# Minibinder substitutions against a Lachnospiraceae cold shock domain-containing protein

The target is a cold shock domain-containing protein from Lachnospiraceae.

Target sequence: MSSLMDEYLSQDREWGVITRFDTTKGYGFIKSKKDGASYFVHKSQCRSGCPEYGYLVEFSVGINKKTGKEQAENIIVIETPPYRKRYR

Starting binder sequence: SFEEFKTFLENVIALLDEDSPEDVGESMRDFARELKARGEWSEEYQALFDEKWGEYRAKVAALQ

The two are predicted to dock like this:
């Protein structure tokens, strides 16, 4: 069992939707379904492939130890949306 | 939103030690262009961007 699985299991998790993500540069935002707040995404925290606009993800809120900034951590894609949403 | 833009800029500038300065700078300008295209750009956004761009340039210079 990997250390990433142990860390994932020890954190409070919440769901959110990717509202912005630049797949080339690896920066974006998740809007939490729990409280509606937006959390910064860095590609280094993505654990199950590359997130894109509209993906449903599971994540924890944490502090990046190197920057001291709040961010989404240990991001796992739960569901990708149908390709053609009714509107944006 | 203005607060999302501010948060974005602060985070990517803080990542200059880890990420390419070119990628950081391009991402800052790309987000600004998106906001302008959506009609969200104002004097308030411009002032924030100018301040953060100065911080970015200073930090890049210090890393060299």
């Amino acid at each position: 069992m990997s250390s990433l699985m142990d860390e994932y299991l020890s954190q409070d998790r919440e769901w959110g939707v990717i509202t912005r993500f630049d797949t080339t540069k690896g920066y974006g935002f998740i809007k939490s379904k729990k409280d509606g707040a937006s959390y910064f995404v860095h590609k280094s925290q993505c654990r199950s492939g590359c997130p894109e606009y509209g993906y449903l993800v599971e994540f924890s809120v944490g502090i990046n130890k190197k920057t001291g900034k709040e961010q989404a951590e240990n991001i796992i894609v739960i569901e990708t949306p149908p390709y053609r949403k009714r509107y944006r | 939103s203005f607060e999302e833009f501010k948060t974005f800029l602060e985070n990517v500038i803080a990542l200059l030690d880890e990420d390419s300065p070119e990628d950081v700078g391009e991402s800052m300008r790309d987000f600004a262009r998106e906001l302008k295209a959506r009609g969200e750009w104002s004097e308030e956004y411009q002032a924030l961007f100018d301040e953060k761009w100065g911080e970015y340039r200073a930090k890049v210079a210090a890393l060299q």

The structures and binding outcomes below are all predictions, with no experimental measurements behind them.

## N11→I

N11, in the binder's first helix, lies against target F40 and K69. The predicted effect of N11→I is a much looser hold than the starting design has. The mutant cannot be placed reliably on the target, so its contacts are unknown. Isoleucine could suit a phenylalanine neighbour, but a site shared with lysine may need a small, polar side chain.

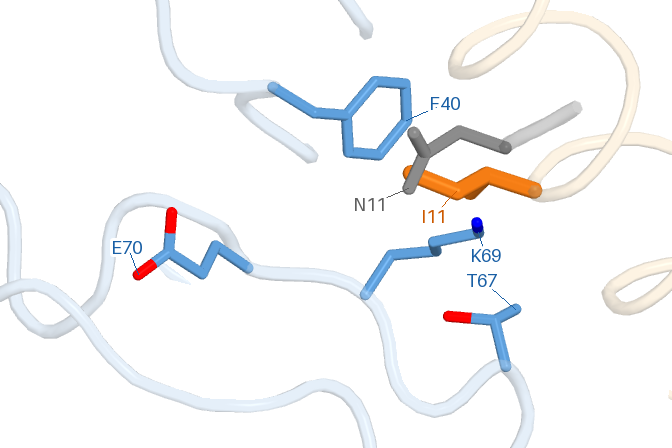
N11→I, with the old side chain in gray, the new one in orange, and target F40, T67, K69 and E70 in blue. Dashes in these pictures mark polar contacts in a single prediction; a bond that most other predictions lack is treated as absent in the text.

## E10→K

Binder E10, in helix 1, only grazes target K69. In silico, the affinity of E10→K falls far below that of the starting design. No dependable binding arrangement emerges. Reversing the charge plausibly turns attraction to K69 into repulsion, which can act without close packing.

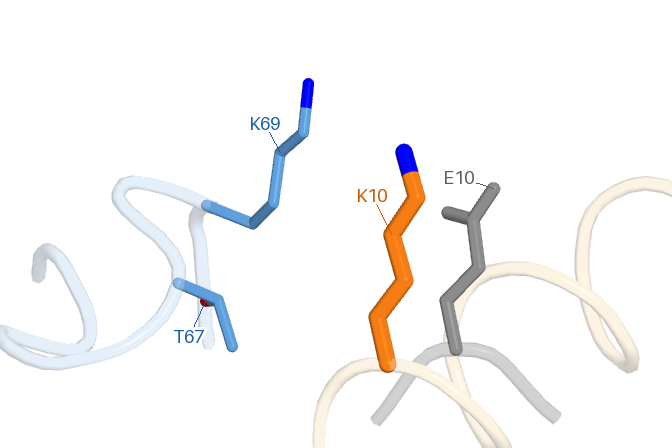
E10→K, with target T67 and K69.

## T7→N + F31→Y

Binder T7 in helix 1 rests on target F29, and binder F31 in helix 2 rests on target R20. According to the prediction, T7→N + F31→Y binds far worse than the starting design. Its position on the target is uncertain. Losing threonine's methyl group or adding a hydroxyl to the ring could disturb packing, but the two effects cannot be separated.

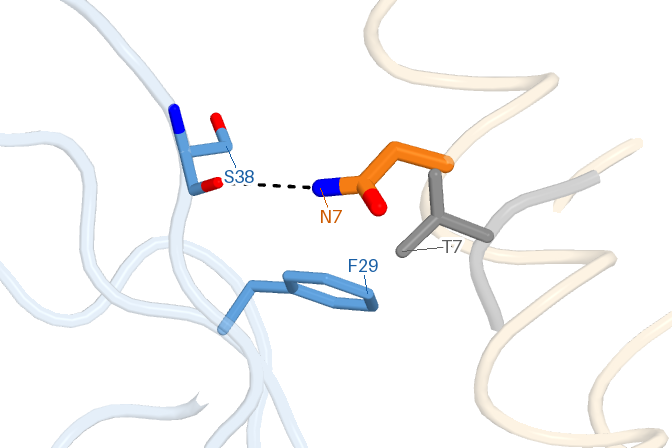
T7→N, with target F29 and S38.

## E18→Q + D30→Q

Binder E18, in the loop after helix 1, forms a salt bridge with target K66. Binder D30, in helix 2, pairs with target K25 but also sits near the like charge of target D22. With E18→Q + D30→Q, the predicted hold is tighter, and this mutant becomes the best design so far.

Q18 still lies against K66, while Q30 has no consistent partner. Both salt bridges are gone, so relief of the repulsion from D22 may outweigh their loss, although neither substitution can be credited alone.

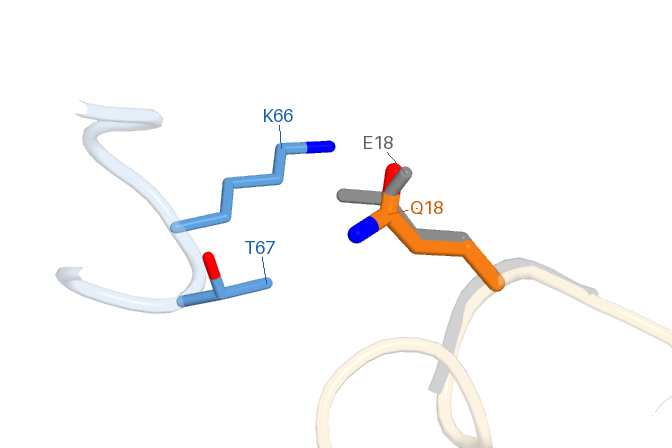
E18→Q, with target K66 and T67.

## F31→Q

In the design now carrying Q18 and Q30, binder F31 touches target R20 and F29. The computed affinity of F31→Q declines sharply relative to the best design so far. No trustworthy complex is obtained. A flat ring can cover both an arginine and another aromatic side chain, and flexible, polar glutamine probably cannot supply that surface.

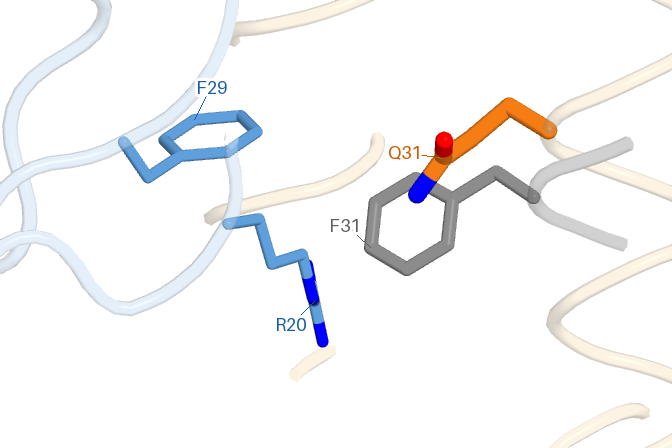
F31→Q, with target R20 and F29.

## A14→V + D23→S

Binder A14 in helix 1 sits against target T67 and K69, and binder D23 in helix 2 meets target K25. A14→V + D23→S is predicted to bind much worse than the best design so far. Its contacts are unresolved. Valine may crowd a space that fits alanine, serine may give up attraction to K25, or both may contribute.

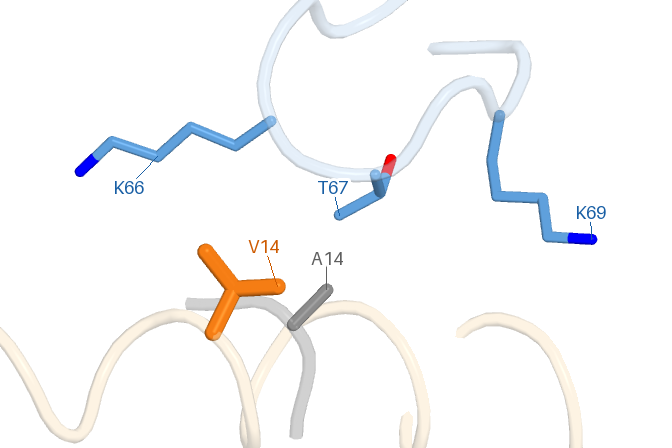
A14→V, with target K66, T67 and K69.

## F8→M

Binder F8, in helix 1, nestles among target Y27, F29 and F40. The modelled effect of F8→M is a far looser hold than that of the best design so far. The mutant finds no clear seat on the target. Methionine is hydrophobic too, which suggests that this aromatic patch also needs the shape and rigidity of a ring.

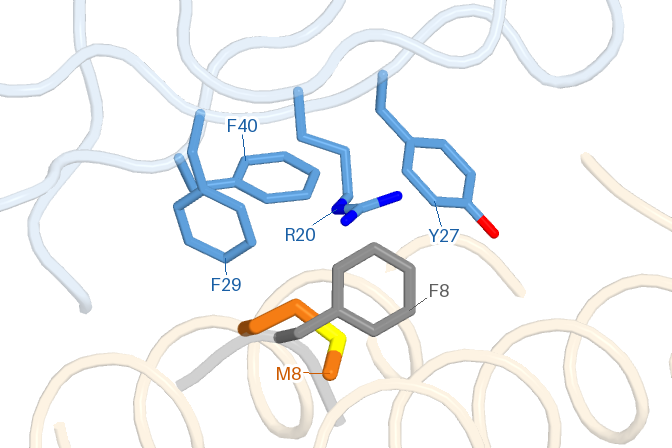
F8→M, with target R20, Y27, F29 and F40.

## F8→V

F8→V replaces the same binder ring, which touches target Y27, F29 and F40, with a short, branched side chain. In silico, affinity drops steeply against the best design so far. No reliable contacts can be assigned. Valine probably cannot span the patch, and like methionine it offers no aromatic face.

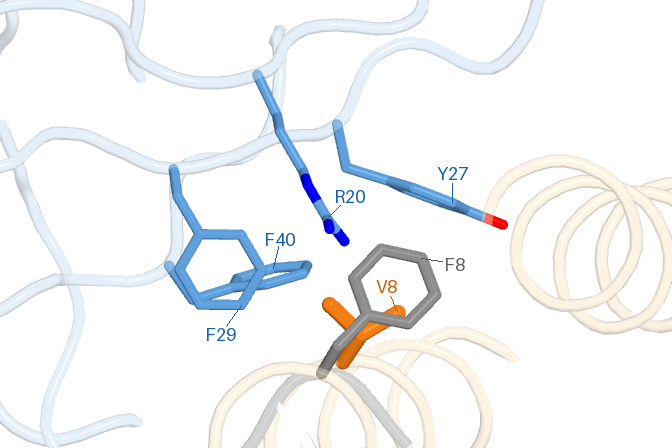
F8→V, with target R20, Y27, F29 and F40.

## E4→Q

Binder E4, early in helix 1, contacts target F29 and S38 and makes a hydrogen bond to S38. According to the prediction, E4→Q binds far worse than the best design so far. The bound arrangement is uncertain. Glutamine removes the charge while remaining polar, similar in size and able to hydrogen-bond, so the contacts do not readily explain a loss this large.

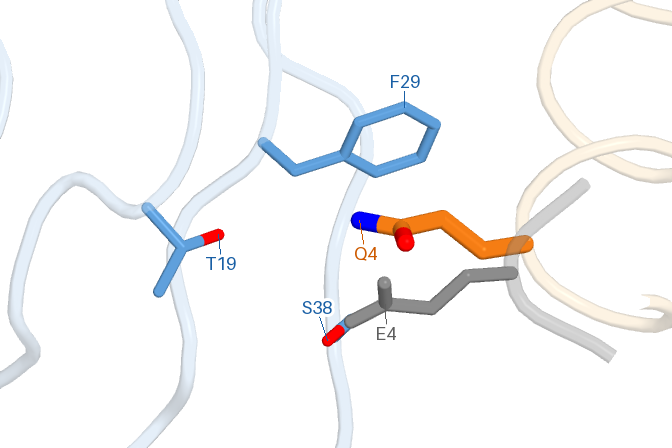
E4→Q, with target T19, F29 and S38.

## S27→Q

Binder S27, in helix 2, lies against the target's Y27. With S27→Q, the predicted hold is much looser than that of the best design so far. The mutant has no well-defined placement. Serine may let helix 2 approach the tyrosine closely, leaving too little room for glutamine.

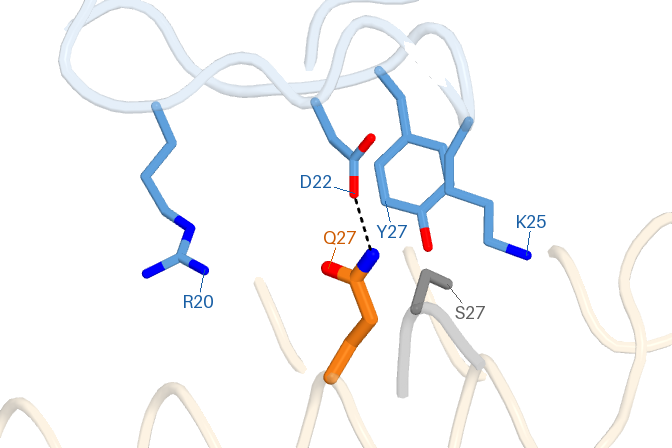
S27→Q, with target R20, D22, K25 and Y27.

## Q18→S

The binder's loop residue Q18 leans on target K66. The computed affinity of Q18→S is far below that of the best design so far. No convincing complex results. Glutamate and glutamine both reach the lysine from this position, and serine may simply be too short.

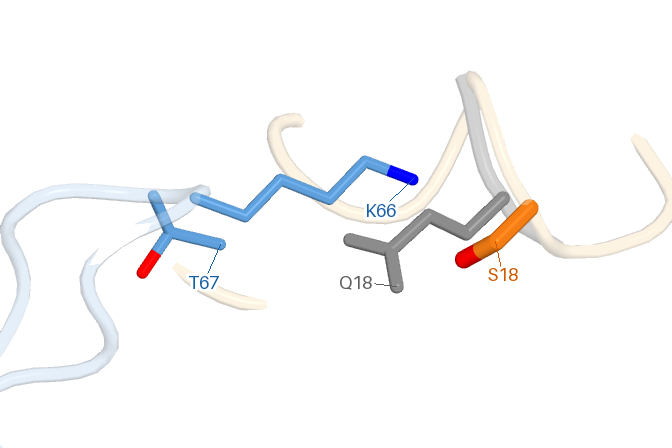
Q18→S, with target K66 and T67.

## E10→L

E10→L puts a hydrophobic side chain where the binder's glutamate brushes target K69. The mutant is predicted to bind much worse than the best design so far. Its interface cannot be defined. Since leucine and lysine both do poorly here, the shared cause may be loss of negative charge near K69.

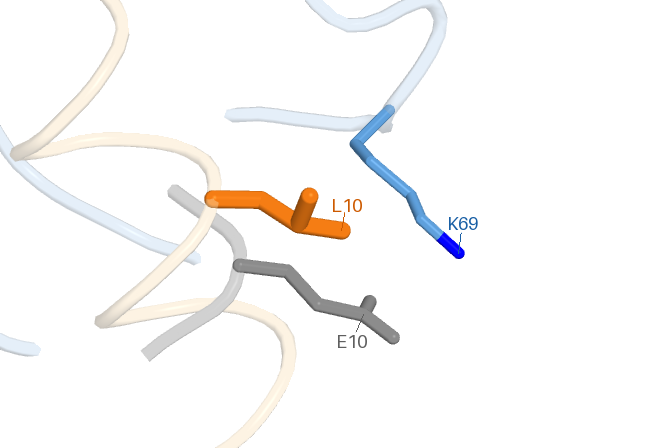
E10→L, with target K69.

## E4→W + F31→Y

Binder E4 meets target F29 and S38, while binder F31 meets target R20 and F29. The modelled effect of E4→W + F31→Y is a far looser hold than that of the best design so far. The new contacts are unknown. Tryptophan may be too bulky, or the tyrosine hydroxyl may fit poorly. F31→Y appears in two unfavorable pairs, which casts suspicion on it without isolating its effect.

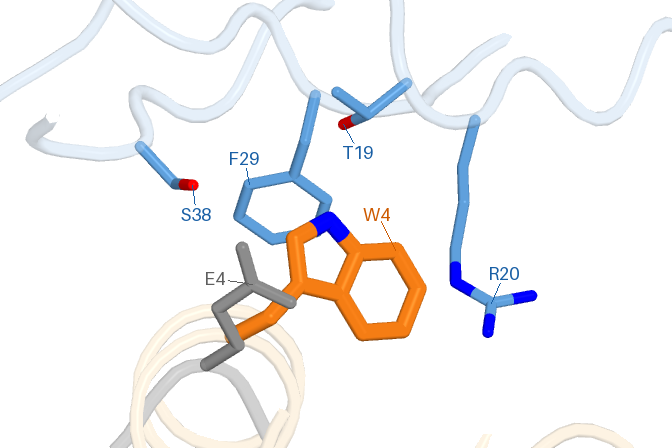
E4→W, with target T19, R20, F29 and S38.

## D19→Y + S27→A

Binder D19, in the loop, hydrogen-bonds to target Y27 and H42, and both it and binder S27 lie against that tyrosine. In silico, the affinity of D19→Y + S27→A declines greatly relative to the best design so far. The mutant cannot be positioned with confidence. A bulky tyrosine is unlikely to reproduce aspartate's hydrogen bonds, though losing the serine hydroxyl may also matter.

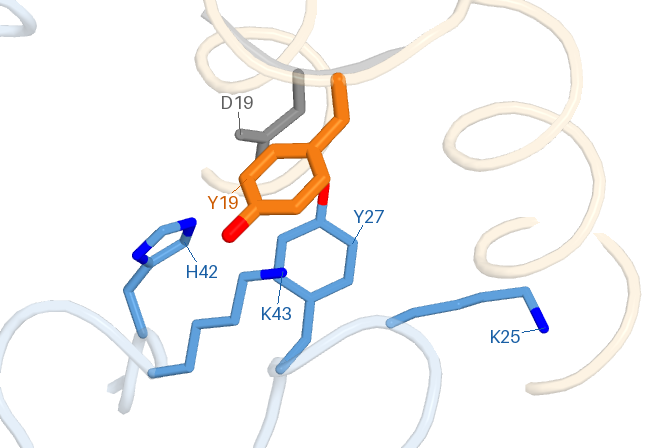
D19→Y, overlaid on the earlier design's bound position, with target K25, Y27, H42 and K43.

## E4→L

E4→L replaces the binder glutamate that touches target F29 and hydrogen-bonds to target S38. According to the prediction, this mutant binds far better than the best design so far, and L4 is carried forward alongside Q18 and Q30.

L4 rests on F29 and no longer contacts S38. Elsewhere, binder F8 gains contact with target R20, and binder E26 loses its salt bridge to target K25. A nonpolar side chain probably suits the F29 ring well enough to repay the lost polar interactions. That would also fit E4→Q, which gives up the charge without adding hydrophobic surface.

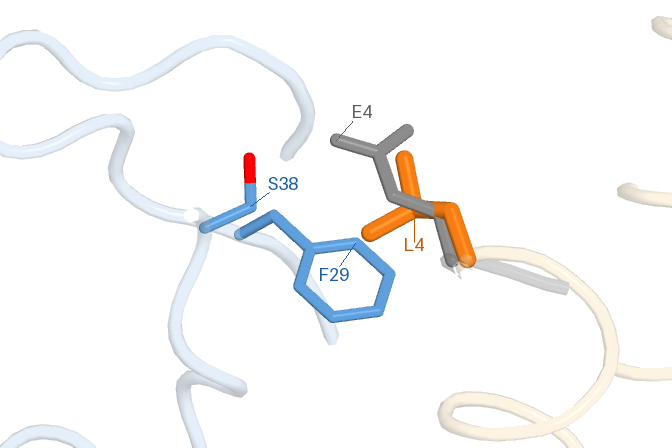
E4→L, with target F29 and S38.

## E10→Q + Q30→E

Binder E10 makes only glancing contact with target K69, as does binder Q30 with target R20. With E10→Q + Q30→E, the predicted hold is much looser than that of the best design so far. No reliable binding geometry is found. The pair removes a negative charge near K69 and restores one near target D22. Either could be costly, in keeping with the earlier mutants at these positions.

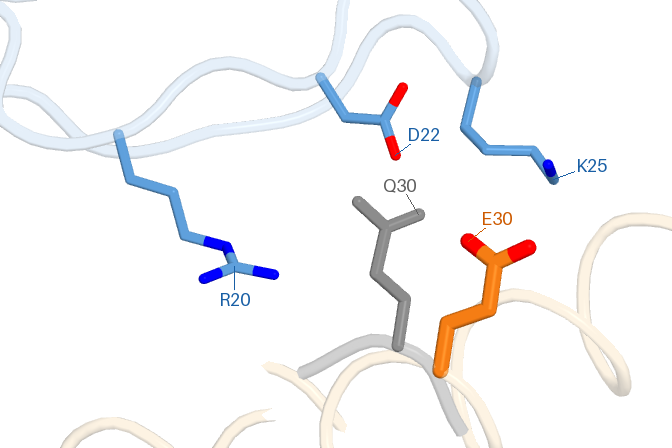
Q30→E, with target R20, D22 and K25.

## N11→Y

N11→Y places an aromatic ring where the binder's asparagine contacts target F40 and K69. Computed affinity falls sharply relative to the best design so far. Where the tyrosine would sit is unclear. As with isoleucine, a bulkier and more hydrophobic residue seems ill suited to this site, despite the nearby F40.

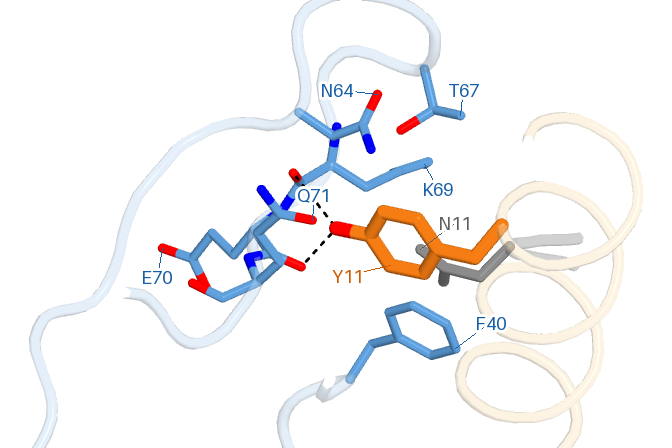
N11→Y, with target F40, N64, T67, K69, E70 and Q71.

## The resulting design and what the target favors

The best design overall is E4→L + E18→Q + D30→Q. It is predicted to bind far better than the starting design, and its interface is modelled with confidence.

Final binder sequence: SFELFKTFLENVIALLDQDSPEDVGESMRQFARELKARGEWSEEYQALFDEKWGEYRAKVAALQ

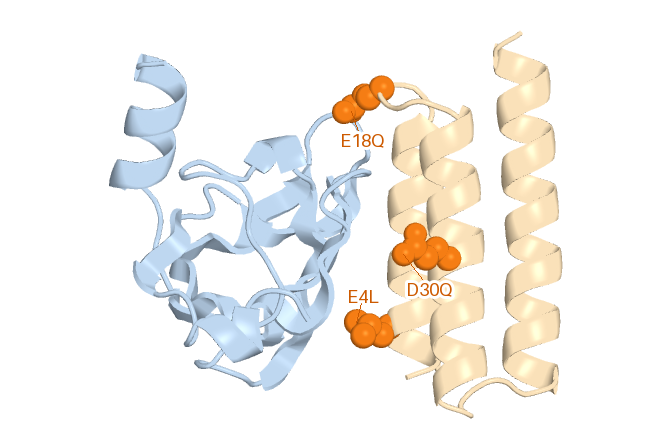
The whole final complex, with the target in pale blue, the binder in pale orange, and the substituted side chains L4, Q18 and Q30 as orange spheres.

The predictions favor a binder whose first helix covers the target's aromatic strand residues Y27, F29 and F40. They call for phenylalanine at binder position 8, leucine at position 4 against F29, and a compact, polar asparagine at position 11. Binder T7, V12, A14 and L15 complete this face, although none is tested by a single substitution.

In the binder's loop, the favored design has a side chain at position 18 long enough to reach target K66, and D19 hydrogen-bonding to target Y27 and H42. In helix 2, it has a small residue at position 27, with F31 and the salt-bridging E34 engaging target R20, and D23 and E26 lying against target K25.

Charge appears to matter by location. The predictions favor glutamate at binder position 10 despite its slight contact and, on evidence from paired substitutions only, a neutral residue at position 30 near target D22. They argue against removing the rings at binder positions 8 and 31, adding bulk at 11 or 27, shortening 18, or placing glutamine at 4. Salt bridges need not all be kept, since both predicted gains come with the loss of at least one.